The target is the phage head-tail joining protein domain-containing protein from Gemmata, possibly a single domain of it.

Target sequence: MSRASRGQSALIARLRAAHAPDGALTYVRGAERIDLTGRAWFGRTVFSRIANAGGAAVVFGDRDYLIPKTELPWEPKKGDVVEEVVNGTAQKFEVLPPATGEPDWRYSDPGETLFRVHCKHKGPA

Starting minibinder: SIEKVISILKEYLDFNFDELRKDDELLREFLQNVFNFLGEEAKYVTDEMVKMVKKSSAKDFKKAIEEFVREQLQ

Here is the predicted structure of the unmutated complex.
């Protein structure tokens, strides 16, 4: 196995770690709570910045979470919530279509091993 | 962060692009791994993509990778 080939698994692991939630992550459906901490990654994330007199604040927008299929006992569903602790505060991201006519989730890979879950920020938990 | 993702990819390419350029299977593997990481729909690496990358300089390919990552992860 060549150096380049051996390096690709390590590369992907580094990339996922570089683009992942830093805090606790929980998938919530009704009373069911599934701990995803360290087991899921970001896809696209949309951040907006609110500037105020004397500083800027970061306001969370829409997020895609990449969740291995094996981490959930069912497919994601509209209305589920991903709770992510960001800078010490739990934030709710509700599973919702990103736009009219679009799905609330889709597979992220050809092998159908990874859910891409579209979420909208709904405020503190 | 997006910047860290771009940095990691450029580092890998700095070290490995010449080998990727000489080995179509390895180049396909790299490209497919990047597509899968970025969460693109089931996009398959084509012979034409491989040919385009093999014609590129390392500098141009790193720039294209950076632009693609920013577009997908912004």
């Amino acid at each position: 196995m060549s150096r380049a080939s051996r390096g690709q698994s390590a590369l992907i692991a580094r990339l996922r770690a570089a683009h992942a939630p830093d805090g606790a992550l929980t998938y919530v459906r009704g009373a069911e709570r599934i701990d995803l901490t360290g087991r899921a990654w970001f896809g696209r994330t949309v951040f907006s910045r609110i500037a105020n007199a004397g500083g800027a604040a970061v306001v969370f927008g829409d997020r895609d979470y990449l969740i291995p299929k094996t981490e959930l006992p069912w497919e994601p569903k509209k209305g589920d919530v991903v709770e992510e602790v960001v800078n010490g505060t739990a934030q709710k991201f509700e599973v919702l279509p990103p736009a009219t006519g679009e799905p609330d989730w889709r597979y992220s890979d050809p092998g159908e091993t990874l859910f891409r879950v579209h979420c909208k920020h709904k405020g503190p938990a | 962060s997006i910047e860290k993702v771009i940095s990691i990819l450029k580092e890998y390419l700095d070290f490995n692009f010449d080998e990727l350029r000489k080995d179509d299977e390895l180049l396909r593997e790299f490209l497919q791994n990047v597509f899968n990481f970025l969460g693109e729909e089931a996009k398959y690496v084509t012979d034409e993509m491989v040919k385009m990358v093999k014609k590129s300089s390392a500098k141009d390919f790193k720039k294209a990778i950076e632009e693609f990552v920013r577009e997908q992860l912004q």

Every structure and outcome here is computed, and no binding has been measured.

## Step 1: F15M and Q74N

With F15M and Q74N, the binder comes out ahead of the starting design in the prediction. In binder helix 1, F15 has no steady contact, whereas M15 makes a backbone hydrogen bond with target R3. At the binder's C-terminus, Q74 grazes target R44 and T45, and the shorter N74 grazes F47. The new bond may help, though neither edit is tested alone. Both carry forward, making this design the reference against which the next step is judged.

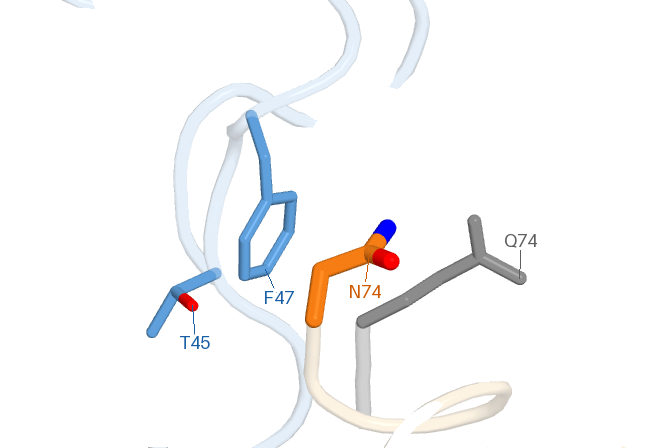
Binder edit Q74N near target T45 and F47, with the old side chain gray, the new one orange and target residues blue. Dashes in these pictures mark polar contacts in a single prediction; some don't hold up in repeat predictions, and the text doesn't count them.

## Step 2: G39S and E40L

G39S and E40L leave the design behind the reference in the prediction. Both lie in the binder loop after helix 2. S39 hydrogen bonds to target R116, as the G39 backbone does, but L40 loses E40's faint contact with that arginine. Binder M15 and N16 also lose their bonds to target R3. Removing an acid beside an arginine, or restricting a flexible glycine, could explain the setback.

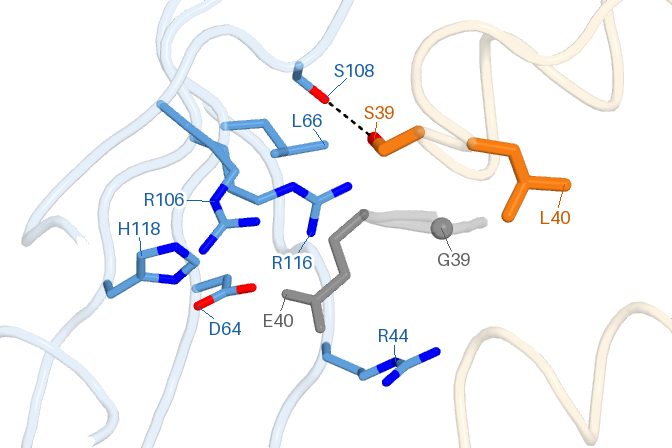
Binder edits G39S and E40L, with target R44, R106 and R116.

## Step 3: S1G and Y12L

The pair S1G and Y12L comes out far behind in the prediction. In the reference, binder S1 bonds backbone to backbone with target A18. Y12, in binder helix 1, lies against target G7, Q8 and L11 and hydrogen bonds to Q8 and the A4 backbone. The variant has no reliable placement on the target. Leucine lacks tyrosine's ring and hydroxyl, making it the likelier cause, though glycine could also loosen the N-terminus.

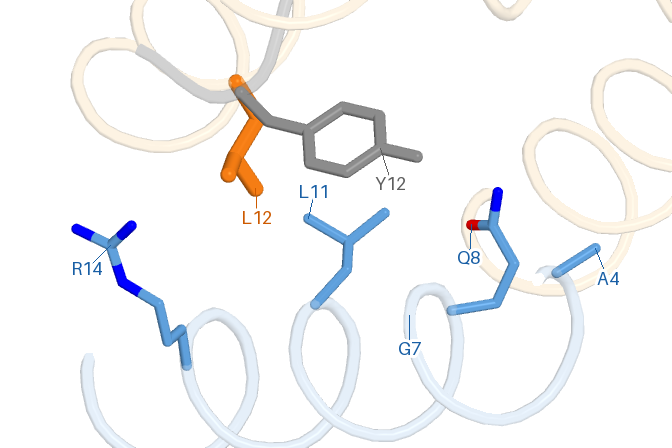
Binder edit Y12L, with target A4, G7, Q8 and L11.

## Step 4: N36T and E40I

N36T with E40I also falls far behind in the prediction. N36, late in binder helix 2, only brushes target S108 and P110, and binder E40 only brushes target R116. Such light contacts do not explain why the modelled complex becomes uncertain. Both new residues are β-branched and might strain the helix end and the following loop.

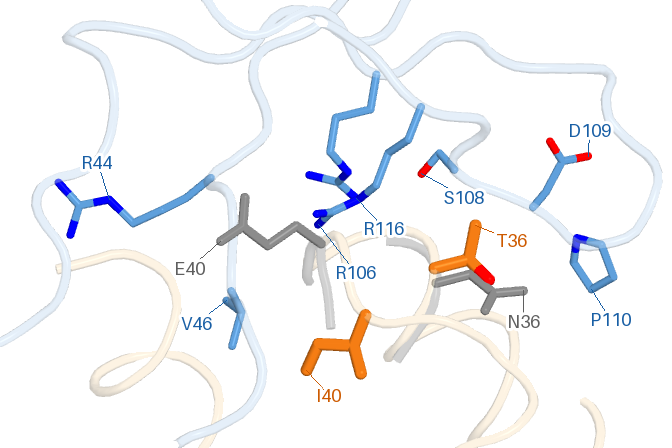
Binder edits N36T and E40I, with target S108, P110 and R116.

## Step 5: L26F and F30L

L26F and F30L come out about level with the reference in the prediction. Both helix 2 positions keep their backbone hydrogen bonds with target Q8. The side chain at binder position 26 moves from target S5 to Q8, and L30 loses F30's packing against target L11.

The binder shifts. Its L38 gains a backbone bond to target R44, its E40 a salt bridge to R116, and its E41 contact with D109. Meanwhile, binder L9 leaves target L11 and L15, and binder Y12 loses its bond to target A4. Gains and losses appear to cancel, and the reference stays.

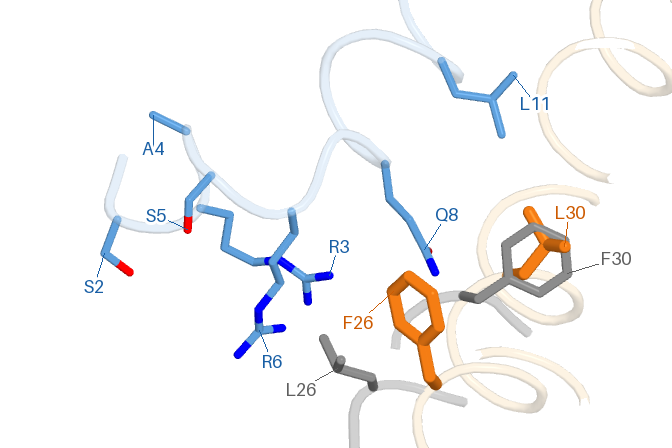
Binder edits L26F and F30L, with target S5, Q8 and L11.

## Step 6: I8E and E40H

The prediction puts I8E and E40H far behind, with no dependable binding arrangement. I8, in binder helix 1, rests on target R14 and L15. Glutamate might pair with the arginine, but it is a poor partner for leucine. H40 also removes the binder's acid near target R116, so either edit could be responsible.

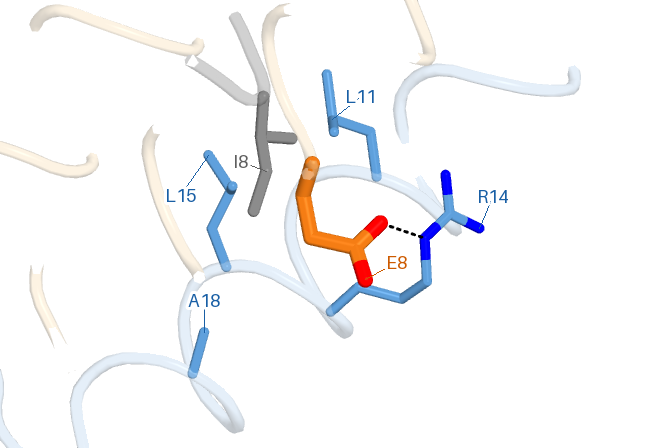
Binder edit I8E, with target L11, R14, L15 and A18.

## Step 7: E19F and L73Q

With E19F and L73Q, the design comes out behind in the prediction, and its position on the target is uncertain. E19, in binder helix 1, hydrogen bonds to target S2 and touches A4, while L73, in binder helix 4, sits against target H19. Phenylalanine has no hydrogen-bonding side chain, and glutamine makes a nonpolar contact polar. Either mismatch could matter.

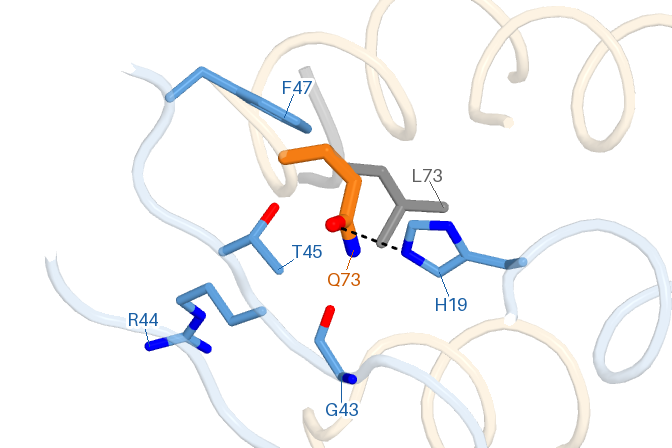
Binder edit L73Q, with target H19, G43 and R44.

## Step 8: L20S and Q72M

L20S and Q72M land far behind in the prediction. Binder L20, in helix 1, is only marginally in contact with target A4 and Q8, as is binder Q72, in helix 4, with target R44. The variant nonetheless finds no convincing placement. The contacts offer little explanation, though the leucine may support the binder's own fold.

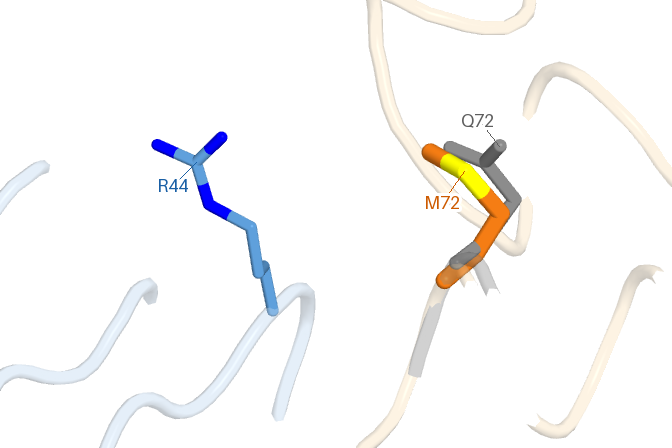
Binder edit Q72M beside target R44.

## Step 9: L26V and L73I

For L26V and L73I, the prediction is essentially a tie. Binder V26 keeps leucine's contacts with target S5 and Q8 and adds A4, while binder I73 still lies against target H19. Binder E19 gains packing with target S2 and a bond to the A4 backbone, and binder E29 bonds to target S5. These conservative swaps seem tolerated, but the extra contacts bring no clear benefit, and the reference is unchanged.

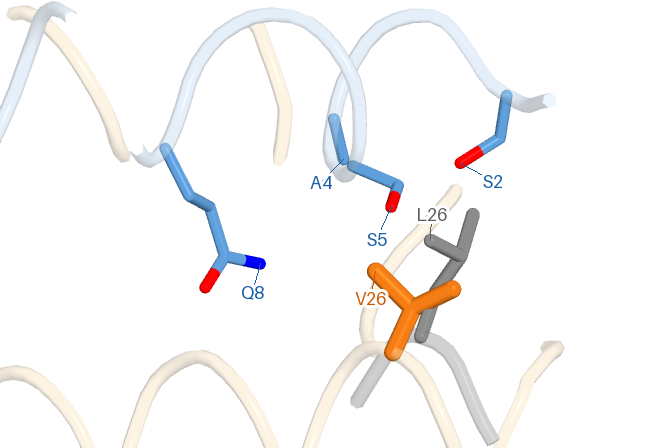
Binder edit L26V, with target A4, S5 and Q8.

## Step 10: L9E and F37Y

Combining L9E with F37Y puts the design far behind in the prediction, without a trustworthy complex. Binder L9, in helix 1, covers target L11 and L15, and binder F37, in helix 2, contacts target L15 and R16. Placing a charge against leucines looks more disruptive than adding a hydroxyl to the ring, but the effects are not separated.

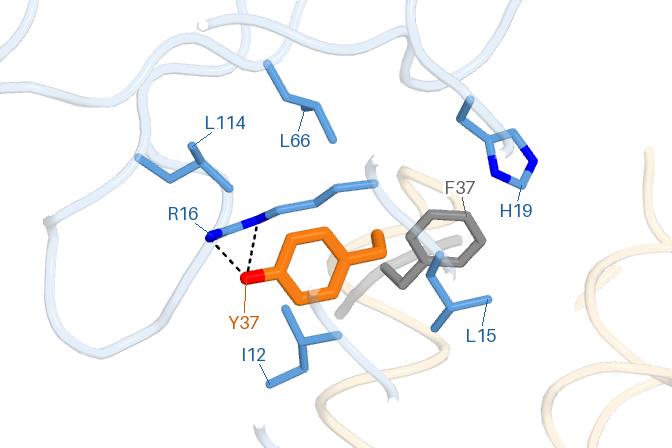
Binder edit F37Y, with target I12, L15 and R16.

## Step 11: D24S and A42V

D24S and A42V come out ahead in the prediction. Position 24, in binder helix 2, has no steady contact before or after. In the binder loop, A42 has none either, but V42 settles against target Y107, S108, D109 and P110. Binder N36 also gains a backbone hydrogen bond with target S108. The added methyl groups plausibly fill space that alanine leaves empty, although D24S may contribute indirectly. Both edits join the reference.

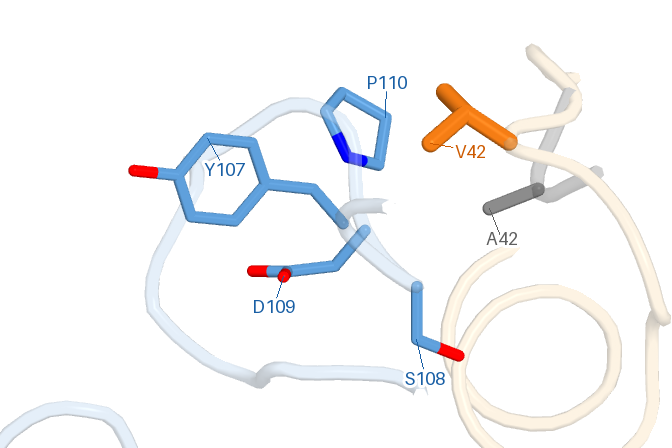
Binder edit A42V beside target Y107, S108, D109 and P110, with the old binder laid onto the new pose.

## Step 12: M15Q and E29W

M15Q and E29W come out behind the updated reference in the prediction. Binder M15 by now only skims target R3, and Q15 has no steady contact. In binder helix 2, W29 touches target S5 as well as the Q8 that E29 contacts. A bulky ring may suit these polar residues poorly, or methionine may matter within the binder.

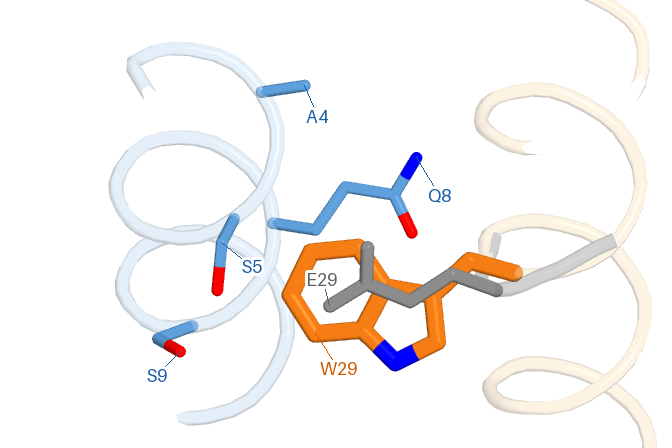
Binder edit E29W, with target S5 and Q8.

## Step 13: V5L and V42L

The edits V5L and V42L drop the design far behind in the prediction. In binder helix 1, L5 extends valine's contact with target L15 to A18 and H19. Binder L42, however, loses all steady contact with target Y107 through P110, although binder E41 picks up S108. Since neither alanine nor leucine holds that stretch, valine's compact shape seems to fit it best. Crowding by L5 remains possible too.

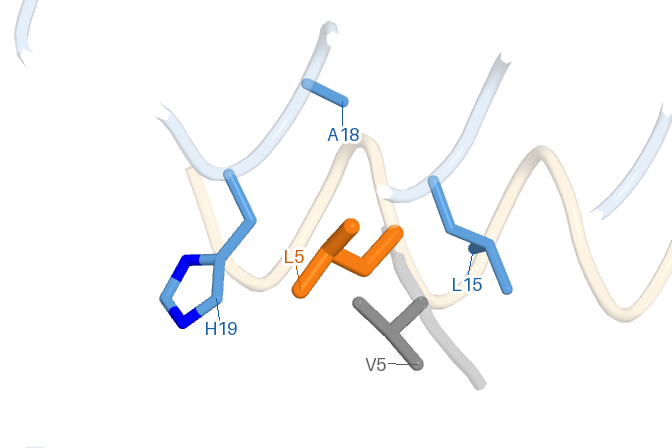
Binder edit V5L, with target L15, A18 and H19.

## Step 14: N36I and M49L

N36I paired with M49L comes out far behind in the prediction, with no settled placement. In the reference, binder N36 has its backbone bond with target S108 and lies against D109, while M49, in binder helix 3, has no steady target contact. As in step 4, a β-branched residue at 36 accompanies a large setback, suggesting a shape problem. M49L could also disturb the fold.

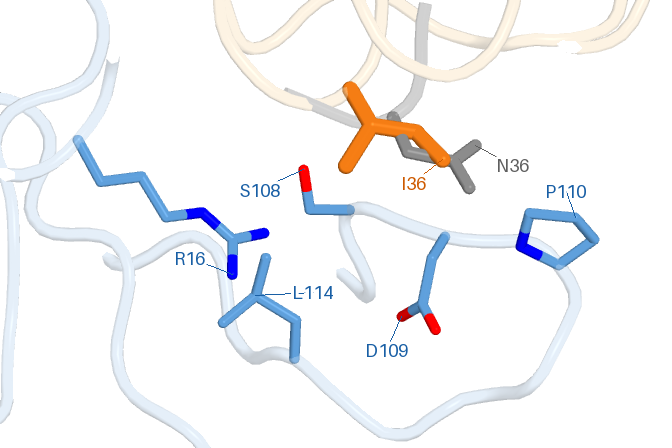
Binder edit N36I, with target S108, D109 and P110.

## Step 15: F37E and E71S

F37E and E71S move the design far ahead in the prediction. Binder F37 lies against target L15 and R16, whereas E37 forms a salt bridge with R16 and rests on I12. In binder helix 4, E71 has no steady contact, but S71 makes a backbone hydrogen bond with target R44. Binder N74 gains such a bond with R44 too, and binder V5 adds packing against target A18.

Glutamate complements the arginine's charge while its methylene groups can still pack, which may explain part of the gain. The new hold on target R44 could matter as much. Both edits carry into the reference.

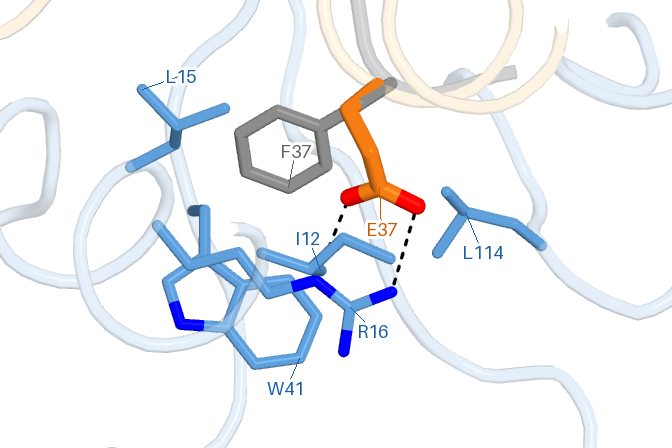
Binder edit F37E, with target I12, L15 and R16.

## Step 16: I8M and K43Y

With I8M and K43Y, the design is far behind in the prediction and cannot be placed reliably. Binder I8 rests on target R14 and L15, while K43, in the binder loop, hardly reaches target P110. Methionine is nonpolar but longer and more flexible than isoleucine. Together with step 6, this hints that shape matters at position 8, although the bulky Y43 may interfere instead.

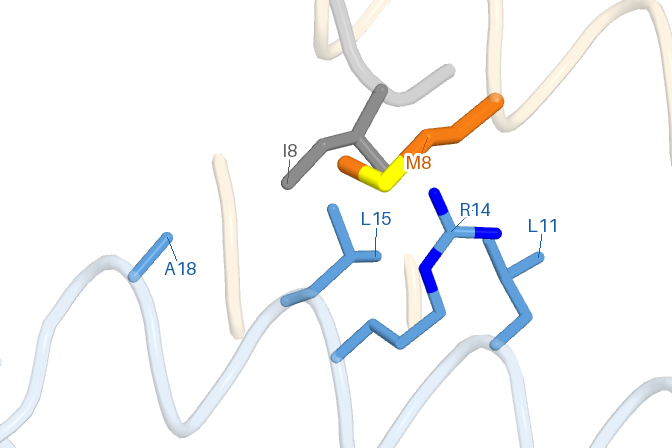
Binder edit I8M, with target R14 and L15.

## Step 17: L20H and G39D

L20H and G39D come out behind in the prediction. Binder H20 turns a glancing contact with target Q8 into a hydrogen bond, and binder D39 keeps glycine's backbone bond to target R116. Binder E37 adds packing against target R16, but binder E40 and N74 lose their backbone bonds with target R116 and R44, respectively. Serine and aspartate at 39 both accompany setbacks despite bonding to R116, so the loop may need glycine's flexibility. Neither edit is kept.

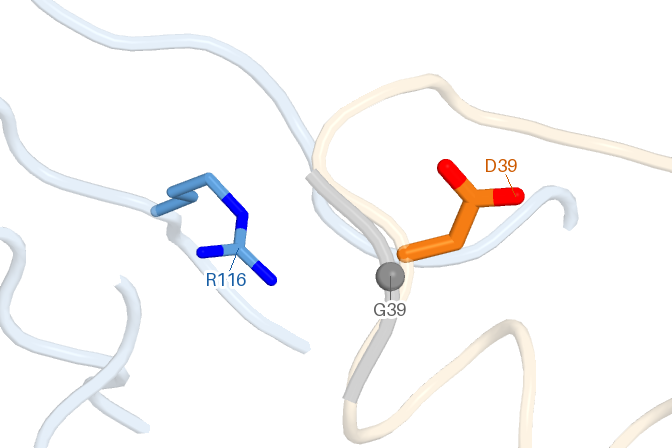
Binder edit G39D beside target R116.

## The final design

The best design overall comes from step 15 and carries F15M, D24S, F37E, A42V, E71S and Q74N. It comes out far ahead of the start in the prediction, with a confidently modelled interface.

Final sequence: SIEKVISILKEYLDMNFDELRKDSELLREFLQNVFNELGEEVKYVTDEMVKMVKKSSAKDFKKAIEEFVRSQLN

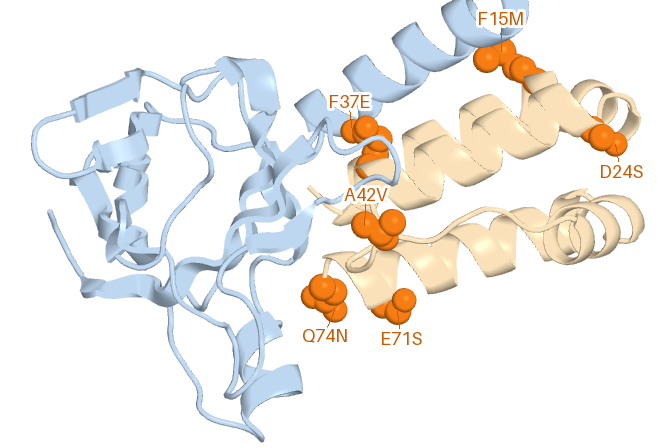
The whole final complex, with the target pale blue, the binder pale orange and side chains that differ from the start as orange spheres.

## What this target wants

Because the edits come in pairs, preferences at single positions are inferences. Along the target helix, the predictions favor nonpolar packing with polar partners at its edges. Binder I8, L9, Y12 and F30 cover target L11 and L15, and binder S1, K4 and V5 meet target A18. Binder Y12, E29 and N33 surround target Q8, while the acids E11 and E37 pair with target R14 and R16.

Beside that helix, the predictions favor a binder loop with glycine at 39 near target R116, glutamate at 40 forming a salt bridge with target R44, and valine at 42 against target Y107 through P110. Binder N36 and Y44 flank that contact. At the C-terminus, binder S71 and N74 bond with target R44, and leucine or isoleucine at 73 suits target H19. Position 26 appears to accept several nonpolar side chains.

The predictions argue against charges at binder positions 8 and 9, methionine at 8, loss of Y12 or L20, β-branching at 36, replacement of G39 or E40, and leucine at 42. They favor keeping these contacts together, since added contacts at one spot often bring no overall gain.